# Designing a minibinder against a bacterial MerR regulatory family protein

Target, a MerR regulatory family protein: MQISELARRAGVSVHALRHYERLGLLVPLRQANGYRDYPETARREAVFIAMSRQLGFALREIAPRLARFRAGSLRVQDMAEALQQRATALQSQMDALEAQKQRVLDHRAWLLERSQKPTRTGSEAAGTPSARNAAAWPRPRPSGAEQQADCIQPRKPR

Starting binder: MSDKGKQTAIKMAIFVMVIAISVAEGKKRKAKTEEEKRRNEREMEKLEKLFESWVREAERKFGKSKDPKVKNGLRIMRELLEEFRRLRRE

Folding the sequences together gives this model.
Amino acid sequence: MQISELARRAGVSVHALRHYERLGLLVPLRQANGYRDYPETARREAVFIAMSRQLGFALREIAPRLARFRAGSLRVQDMAEALQQRATALQSQMDALEAQKQRVLDHRAWLLERSQKPTRTGSEAAGTPSARNAAAWPRPRPSGAEQQADCIQPRKPR
Amino acid sequence: MSDKGKQTAIKMAIFVMVIAISVAEGKKRKAKTEEEKRRNEREMEKLEKLFESWVREAERKFGKSKDPKVKNGLRIMRELLEEFRRLRRE
Repeated sequence: MQISELARRAGVSVHALRHYERLGLLVPLRQANGYRDYPETARREAVFIAMSRQLGFALREIAPRLARFRAGSLRVQDMAEALQQRATALQSQMDALEAQKQRVLDHRAWLLERSQKPTRTGSEAAGTPSARNAAAWPRPRPSGAEQQADCIQPRKPR
Repeated sequence: MSDKGKQTAIKMAIFVMVIAISVAEGKKRKAKTEEEKRRNEREMEKLEKLFESWVREAERKFGKSKDPKVKNGLRIMRELLEEFRRLRRE
């Protein structure tokens, strides 16, 4: 099938399919006629790659699983374990973000306290917490790139 | 259920379907004995009935949705069921 038909059948964009092809994750059939032609099995492969990316798997994690998927040797238990590891990684990221949020709130509280101190207390040398507690000013702008954050994270139901 | 929630449920079903079809195809390709072939046929029959049930339930729950992504997802589920039926006939 042509790439546009594959995109329709897999529910992924032509742009994403070209990206997977450039990365060697999708391999077209021989181009004896000069066209990109894909086998019927490419549909399931395209779905597998796209869904794995939506779940937050890195491409280096997808490639070996895709090889097992093609061979029919990918087991449901292997995917369940991979998904559990993803969920655990996301929980760790959530915990880190919570800690960062608390540090931001602490910095805010420190700033508000300094703004309330009378100017007459000018000998107050200890108004600043130790530099190690308040040293890092959070960077004000995140990177301009947004995440493709519509990843599905199913609970392990087994 | 929101359109986003419907999209998510359908995508997860599709993901499970493609994995299960790949496993079934691999087992069919690797079977050498008549006992293995008969066991695989029984397993594929149960799997087809399960997919039919999932397609029926998804159509019942989401079939009236006007969201193009939901409609496309339901179509893909039907097409995967037909692909599995073809696999069984070969």

All structures and binding outcomes here are computed predictions, not laboratory measurements.

## Trial 1

Problem: On binder helix 1, Val18 touches target Arg44, Val47 and Phe69, and Ile21 touches Arg44. On helix 3, Glu79 pairs with target Arg8 and Arg43, while Leu80 grazes the surface. What follows from Val18→Tyr, Ile21→Val, Glu79→Tyr and Leu80→Asn?

Solution: The variant scores far below the start, which remains the working design. Tyr18 hydrogen-bonds to the target's Arg44 backbone, but the binder shifts and the other three positions hold no steady contact. Added bulk and lost salt bridges may both contribute.

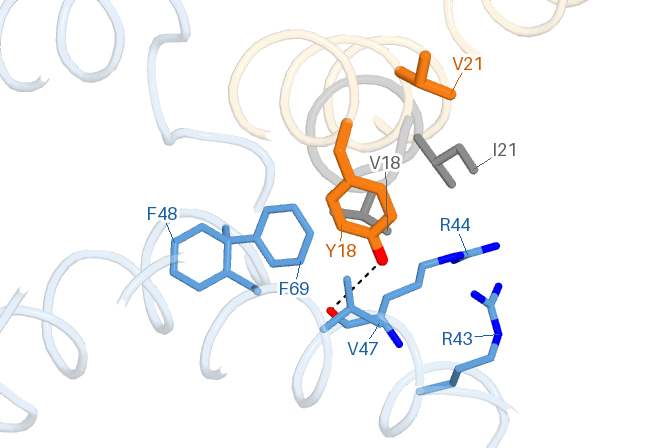
Val18→Tyr and Ile21→Val near target Arg44 and Val47, with old side chains gray, new ones orange and target residues blue. Only one of the repeated predictions is pictured each time, with dashes for its possible hydrogen bonds; only those that persist from model to model count as bonds in the text.

## Trial 2

Problem: Binder Phe15 and Ile19 share target Phe48 and Met79, Ser22 bonds to the target's Phe69 backbone, and Glu83 pairs with target Arg43 and Arg44. How do Phe15→Val, Ile19→Gln, Ser22→Glu and Glu83→Trp fare?

Solution: They are predicted to be strongly deleterious. The binder cannot be placed reliably, so weakened hydrophobic packing and charge pairing are only suspected causes.

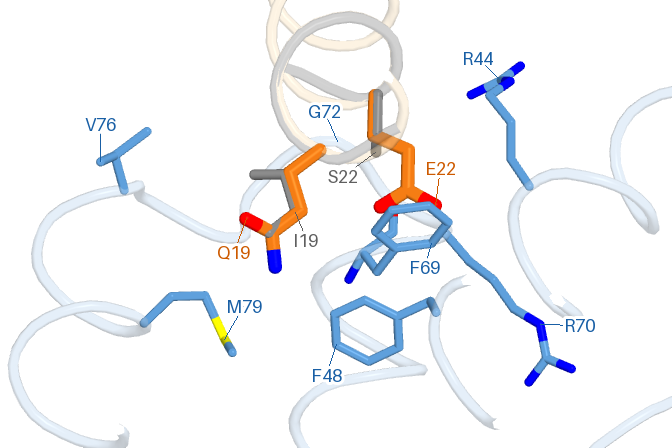
Ser22→Glu and Ile19→Gln, overlaid on the earlier pose, near target Phe48 and Phe69.

## Trial 3

Problem: Binder Phe15 lies against target Phe48, Met51, Leu55 and Met79, and Ile76 against target Arg9. What about Phe15→Arg with Ile76→Phe?

Solution: The pair scores far below the working design, and its placement is uncertain. Burying a charge among hydrophobic residues is probably costly, though neither replacement is tested alone.

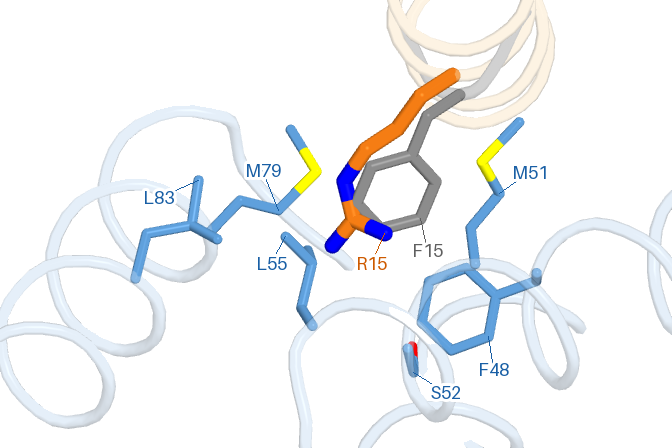
Phe15→Arg among target Phe48, Met51, Leu55 and Met79.

## Trial 4

Problem: On binder helix 1, Thr8 and Ala20 lack steady contacts, while Val18 and Ser22 both touch target Phe69. What comes of Thr8→Met, Val18→Ser, Ala20→Leu and Ser22→Thr?

Solution: This set is predicted to be deleterious. Met8, Leu20 and Thr22 reach target Gln54, Val76 and Arg44, respectively. However, the small, polar Ser18 gives up target Val47 and Phe69, and two hydrogen bonds to the target backbone vanish, perhaps outweighing the gains.

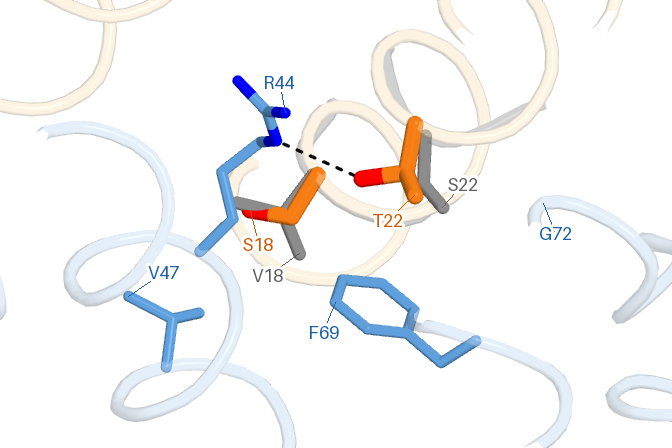
Ser22→Thr and Val18→Ser beside target Arg44, Val47 and Phe69.

## Trial 5

Problem: Neither binder Thr8 nor Asn72, on helix 3, consistently touches the target. What do Thr8→Trp and Asn72→Gln do?

Solution: The variant scores above the working design and takes its place. Trp8 rests on target Leu55, Gln72 meets target Gly11, and binder Ile19 adds target Phe69. The larger side chains plausibly widen the interface, but their contributions cannot be separated.

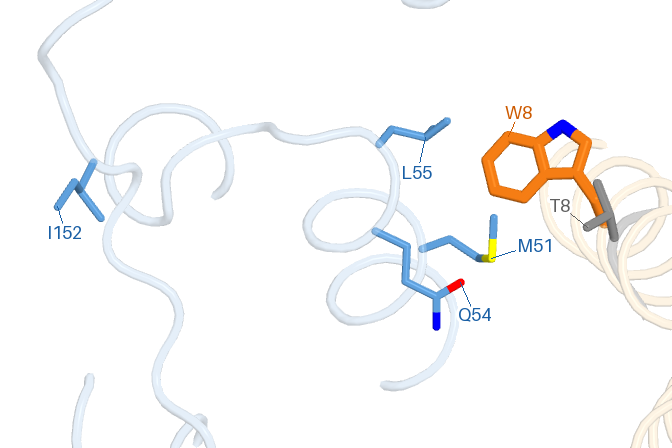
Thr8→Trp near target Met51, Gln54 and Leu55.

## Trial 6

Problem: Binder Phe15 and Ile19 cover the hydrophobic patch around target Phe48, Glu25 pairs with target Arg44, and binder Arg75 bonds to the target's Arg8 backbone. Where do Phe15→Trp, Ile19→Thr, Glu25→Val and Arg75→Tyr lead?

Solution: The result scores far below the working design. Trp15 reaches more target residues and Tyr75 bonds to target Arg8, but Thr19 leaves target Phe48 and Val25 cannot form a salt bridge. Extra contacts apparently do not compensate.

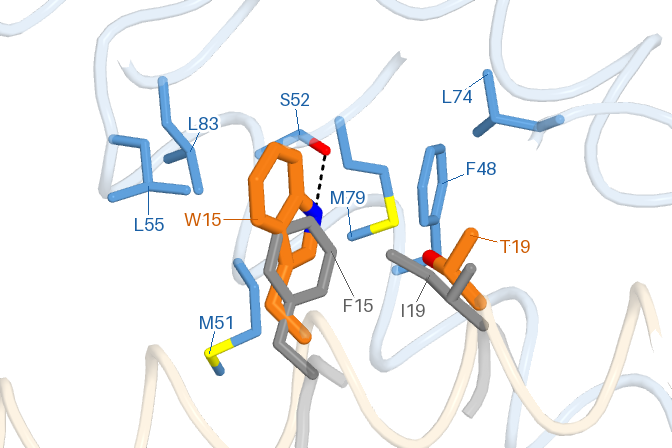
Phe15→Trp and Ile19→Thr around target Phe48, Ser52 and Met79.

## Trial 7

Problem: Binder Arg75 donates a hydrogen bond to the target's Arg8 backbone. What is the effect of Arg75→Lys?

Solution: It is predicted to be neutral and is not kept. Lys75 sits near the similarly charged target Arg8, while binder Gln72 takes over the backbone bond, possibly covering the loss.

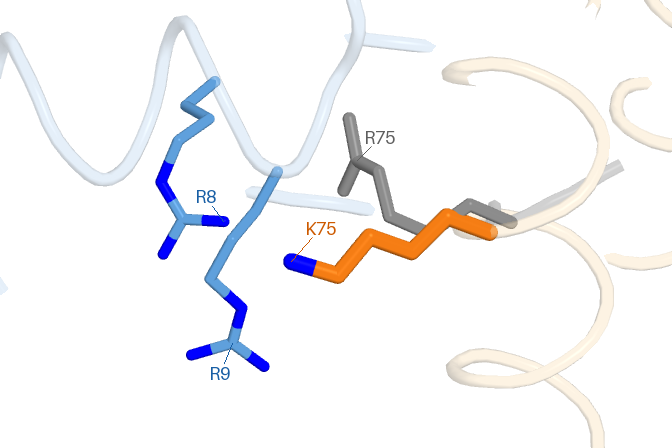
Binder Arg75→Lys beside target Arg8 and Arg9.

## Trial 8

Problem: Binder Ile19 contacts target Phe48, Phe69 and Met79, while Lys30 brushes target Ala71 and Ser73. How do Ile19→Thr and Lys30→Phe compare?

Solution: Together they score below the working design. Both new residues make only glancing contact, and binder Glu83 loses target Arg43. Threonine is probably too small and polar for this patch.

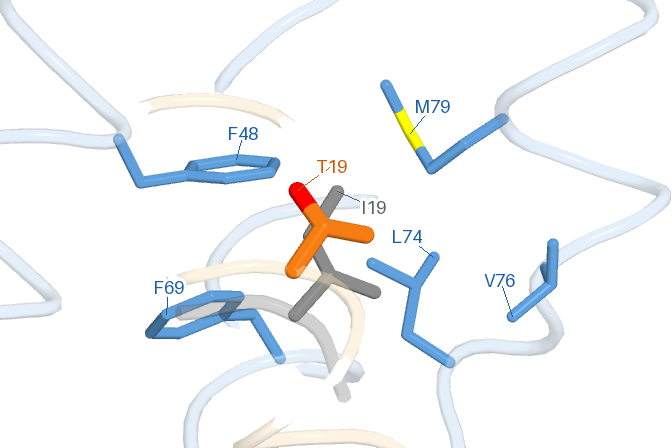
Ile19→Thr facing target Phe48, Phe69 and Met79.

## Trial 9

Problem: With binder Ile19 against those same three residues, what happens when Ile19→Leu moves the side chain's branch?

Solution: The replacement is predicted to be beneficial and joins the working design. Leu19 retains all three partners and adds target Leu74 and Val76, while binder Val23 meets target Arg75. Since size is unchanged, shape is the likely reason.

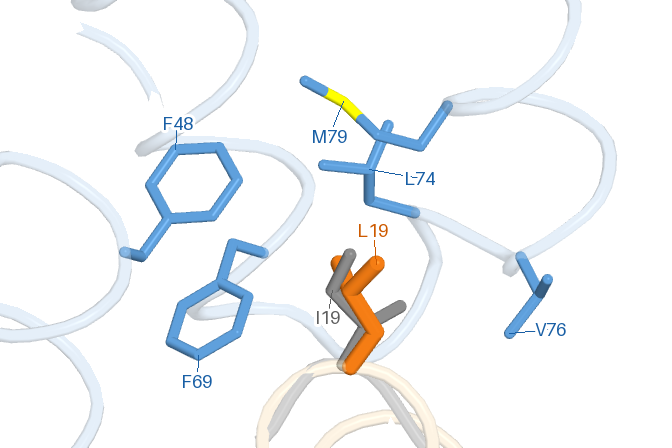
Ile19→Leu among target Phe48, Phe69, Leu74 and Val76.

## Trial 10

Problem: Binder Arg29, on helix 1, bonds to the backbone of Ala71 in a target loop. What does Arg29→Lys bring?

Solution: It scores about level with the working design, which keeps arginine. Lys29 has no lasting contact, suggesting that this bond contributes little.

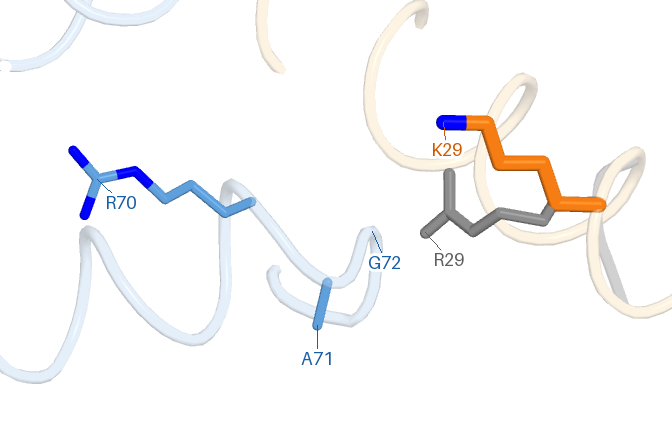
Arg29→Lys near target Arg70, Ala71 and Gly72.

## Trial 11

Problem: Next door, binder Lys30 only skims target Ala71. How does Lys30→Arg fare?

Solution: The prediction is neutral, so lysine stays. Arg30 gains a bond to the target's Ala71 backbone, but competition from water may leave such a bond worth little.

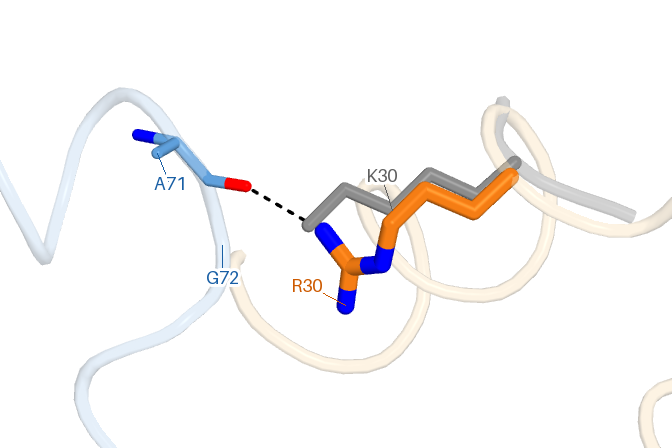
Lys30→Arg beside target Ala71 and Gly72.

## Trial 12

Problem: Binder Arg29 holds target Ala71, while Glu79 and Glu83 between them pair with target Arg8, Arg43 and Arg44, with Leu80 scarcely in contact. What follows from Arg29→Trp, Glu79→Ser, Leu80→Phe and Glu83→Leu?

Solution: The combination is predicted to be strongly deleterious. The binder moves, bringing Trp29 to target Glu40 and Phe80 to target Met51, while Ser79 and Leu83 disengage. Removing two acids from opposite the arginines is a plausible cause.

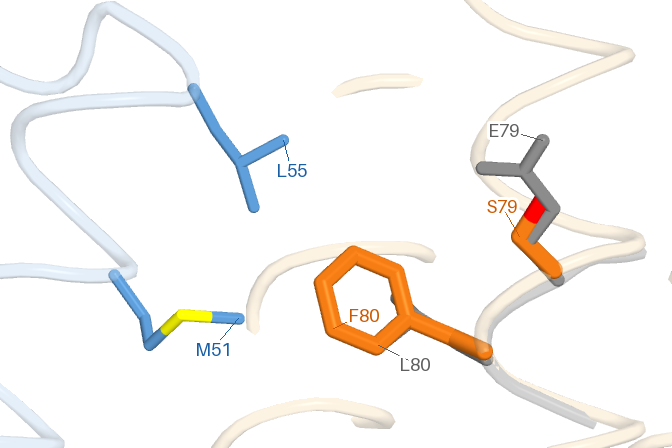
Glu79→Ser and Leu80→Phe, with the old binder overlaid on the new pose, and target Met51 and Leu55.

## Trial 13

Problem: Binder Val23 touches target Arg75, whereas Val16 (helix 1), Thr33 (a loop) and Trp54 (helix 2) have no regular target partner. What about Val16→Phe, Val23→Tyr, Thr33→Ser and Trp54→Leu?

Solution: This variant scores above the working design, and all four replacements carry forward. Phe16 reaches target Val76, Tyr23 spans target Ser73 and Arg75, and binder Ser22 switches its hydrogen bond to target Arg44. The rings may help by covering more surface, although the other replacements could act through the fold.

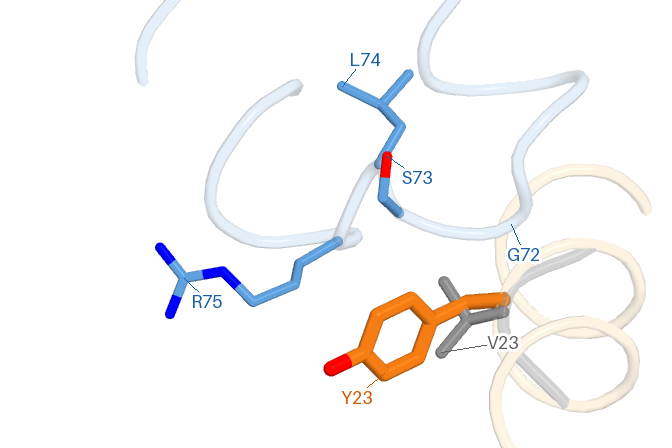
Val23→Tyr alongside target Ser73 and Arg75.

## Trial 14

Problem: Binder Phe16 rests on target Val76, and Glu79 pairs with target Arg43. What do Phe16→Pro and Glu79→Gln do?

Solution: They score below the working design. Pro16 loses the contact, and Gln79 trades the salt bridge for a hydrogen bond. Either could matter, as could proline's tendency to disrupt helices.

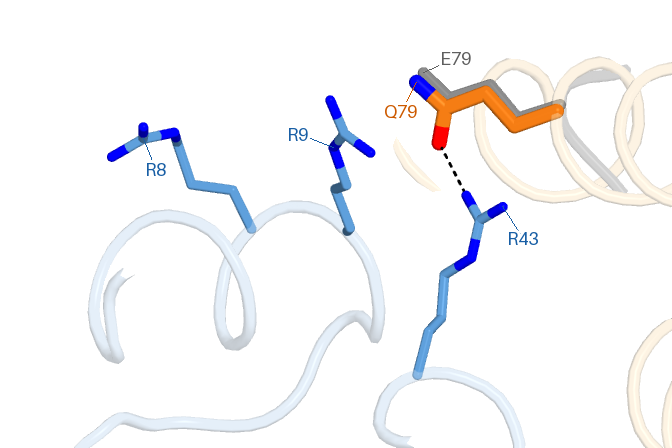
Binder Glu79→Gln near target Arg8, Arg9 and Arg43.

## Trial 15

Problem: Binder Phe15, Phe16 and Leu19 cover target Phe48, Met51, Phe69, Val76 and Met79, while binder Glu79 holds target Arg43. What comes of Phe15→Asn, Phe16→Tyr, Leu19→Ile and Glu79→Met?

Solution: A strongly deleterious effect is predicted. Tyr16 and Ile19 stay packed, but Asn15 retains only target Met51, and the binder's new Met79 lies against target Arg9 with no charge to offer. Losing the ring at 15 and the salt bridge probably matters most.

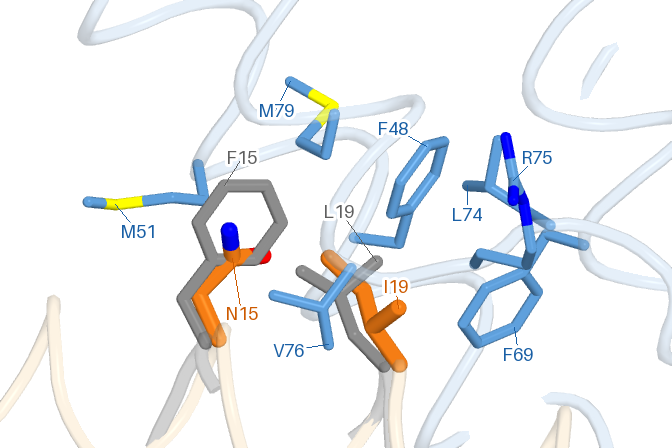
Leu19→Ile and Phe15→Asn facing target Phe48, Met51 and Met79.

## Trial 16

Problem: Binder Leu19 sits against target Phe48, Phe69 and Met79. How does Leu19→Phe compare?

Solution: It scores below the working design. Phe19 leaves both target phenylalanines for Leu74, Arg75 and Val76, and binder Phe16 and Tyr23 each lose a contact. The ring seems too bulky for leucine's place.

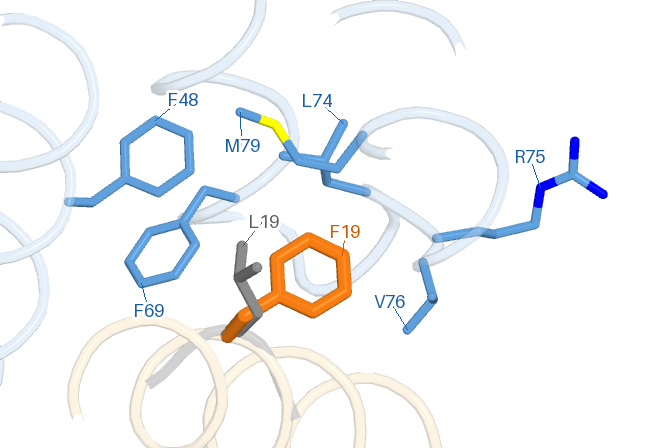
Leu19→Phe among target Phe48, Phe69, Leu74 and Val76.

## Trial 17

Problem: Binder Leu19 occupies that same patch, and Tyr23 covers target Ser73 and Arg75. Where do Leu19→Arg and Tyr23→Pro lead?

Solution: They are predicted to be strongly deleterious. Arg19 loses target Phe69, Pro23 merely grazes target Gly72, and the bonds to target Ala71 disappear. A buried charge and a distorted helix are both plausible explanations.

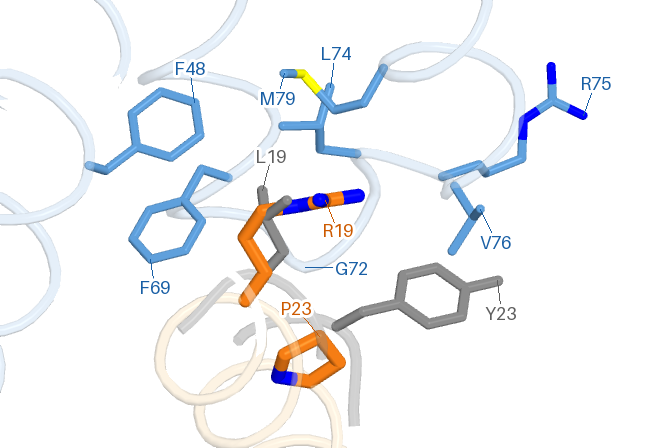
Leu19→Arg and Tyr23→Pro near target Phe48, Phe69 and Gly72.

## What this target wants

The best design comes from trial 13 and scores far above the start. It carries Thr8→Trp, Val16→Phe, Ile19→Leu, Val23→Tyr, Thr33→Ser, Trp54→Leu and Asn72→Gln.

Final binder: MSDKGKQWAIKMAIFFMVLAISYAEGKKRKAKSEEEKRRNEREMEKLEKLFESLVREAERKFGKSKDPKVKQGLRIMRELLEEFRRLRRE

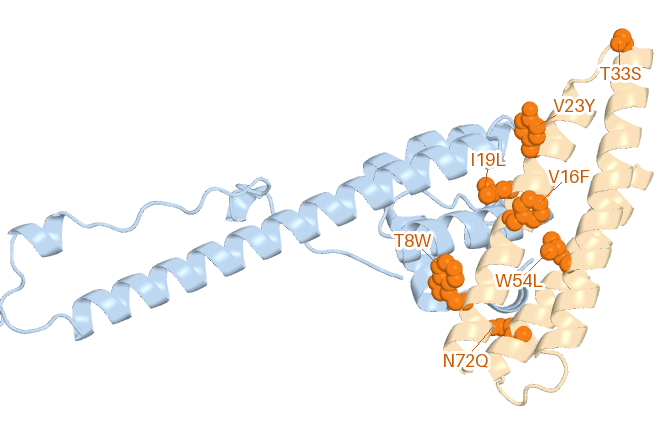
The final complex, with the target pale blue, the binder pale orange and side chains changed from the start as orange spheres.

The predictions favor a hydrophobic face on binder helix 1, with Phe15, Val18 and Leu19 covering target Val47, Phe48, Met51, Phe69 and Met79. The clearest evidence is at position 19, where single replacements put leucine above isoleucine and phenylalanine. Aromatic residues at binder positions 8, 16 and 23 extend this face, though each arrives alongside other changes.

The predictions also favor acids at binder positions 25, 79 and 83, opposite target Arg43 and Arg44, while positions 29, 30 and 75 accept lysine or arginine. Judging from combined replacements, they disfavor small or polar residues in the hydrophobic centre, proline in helix 1, and removal of the acids that meet the target's arginines.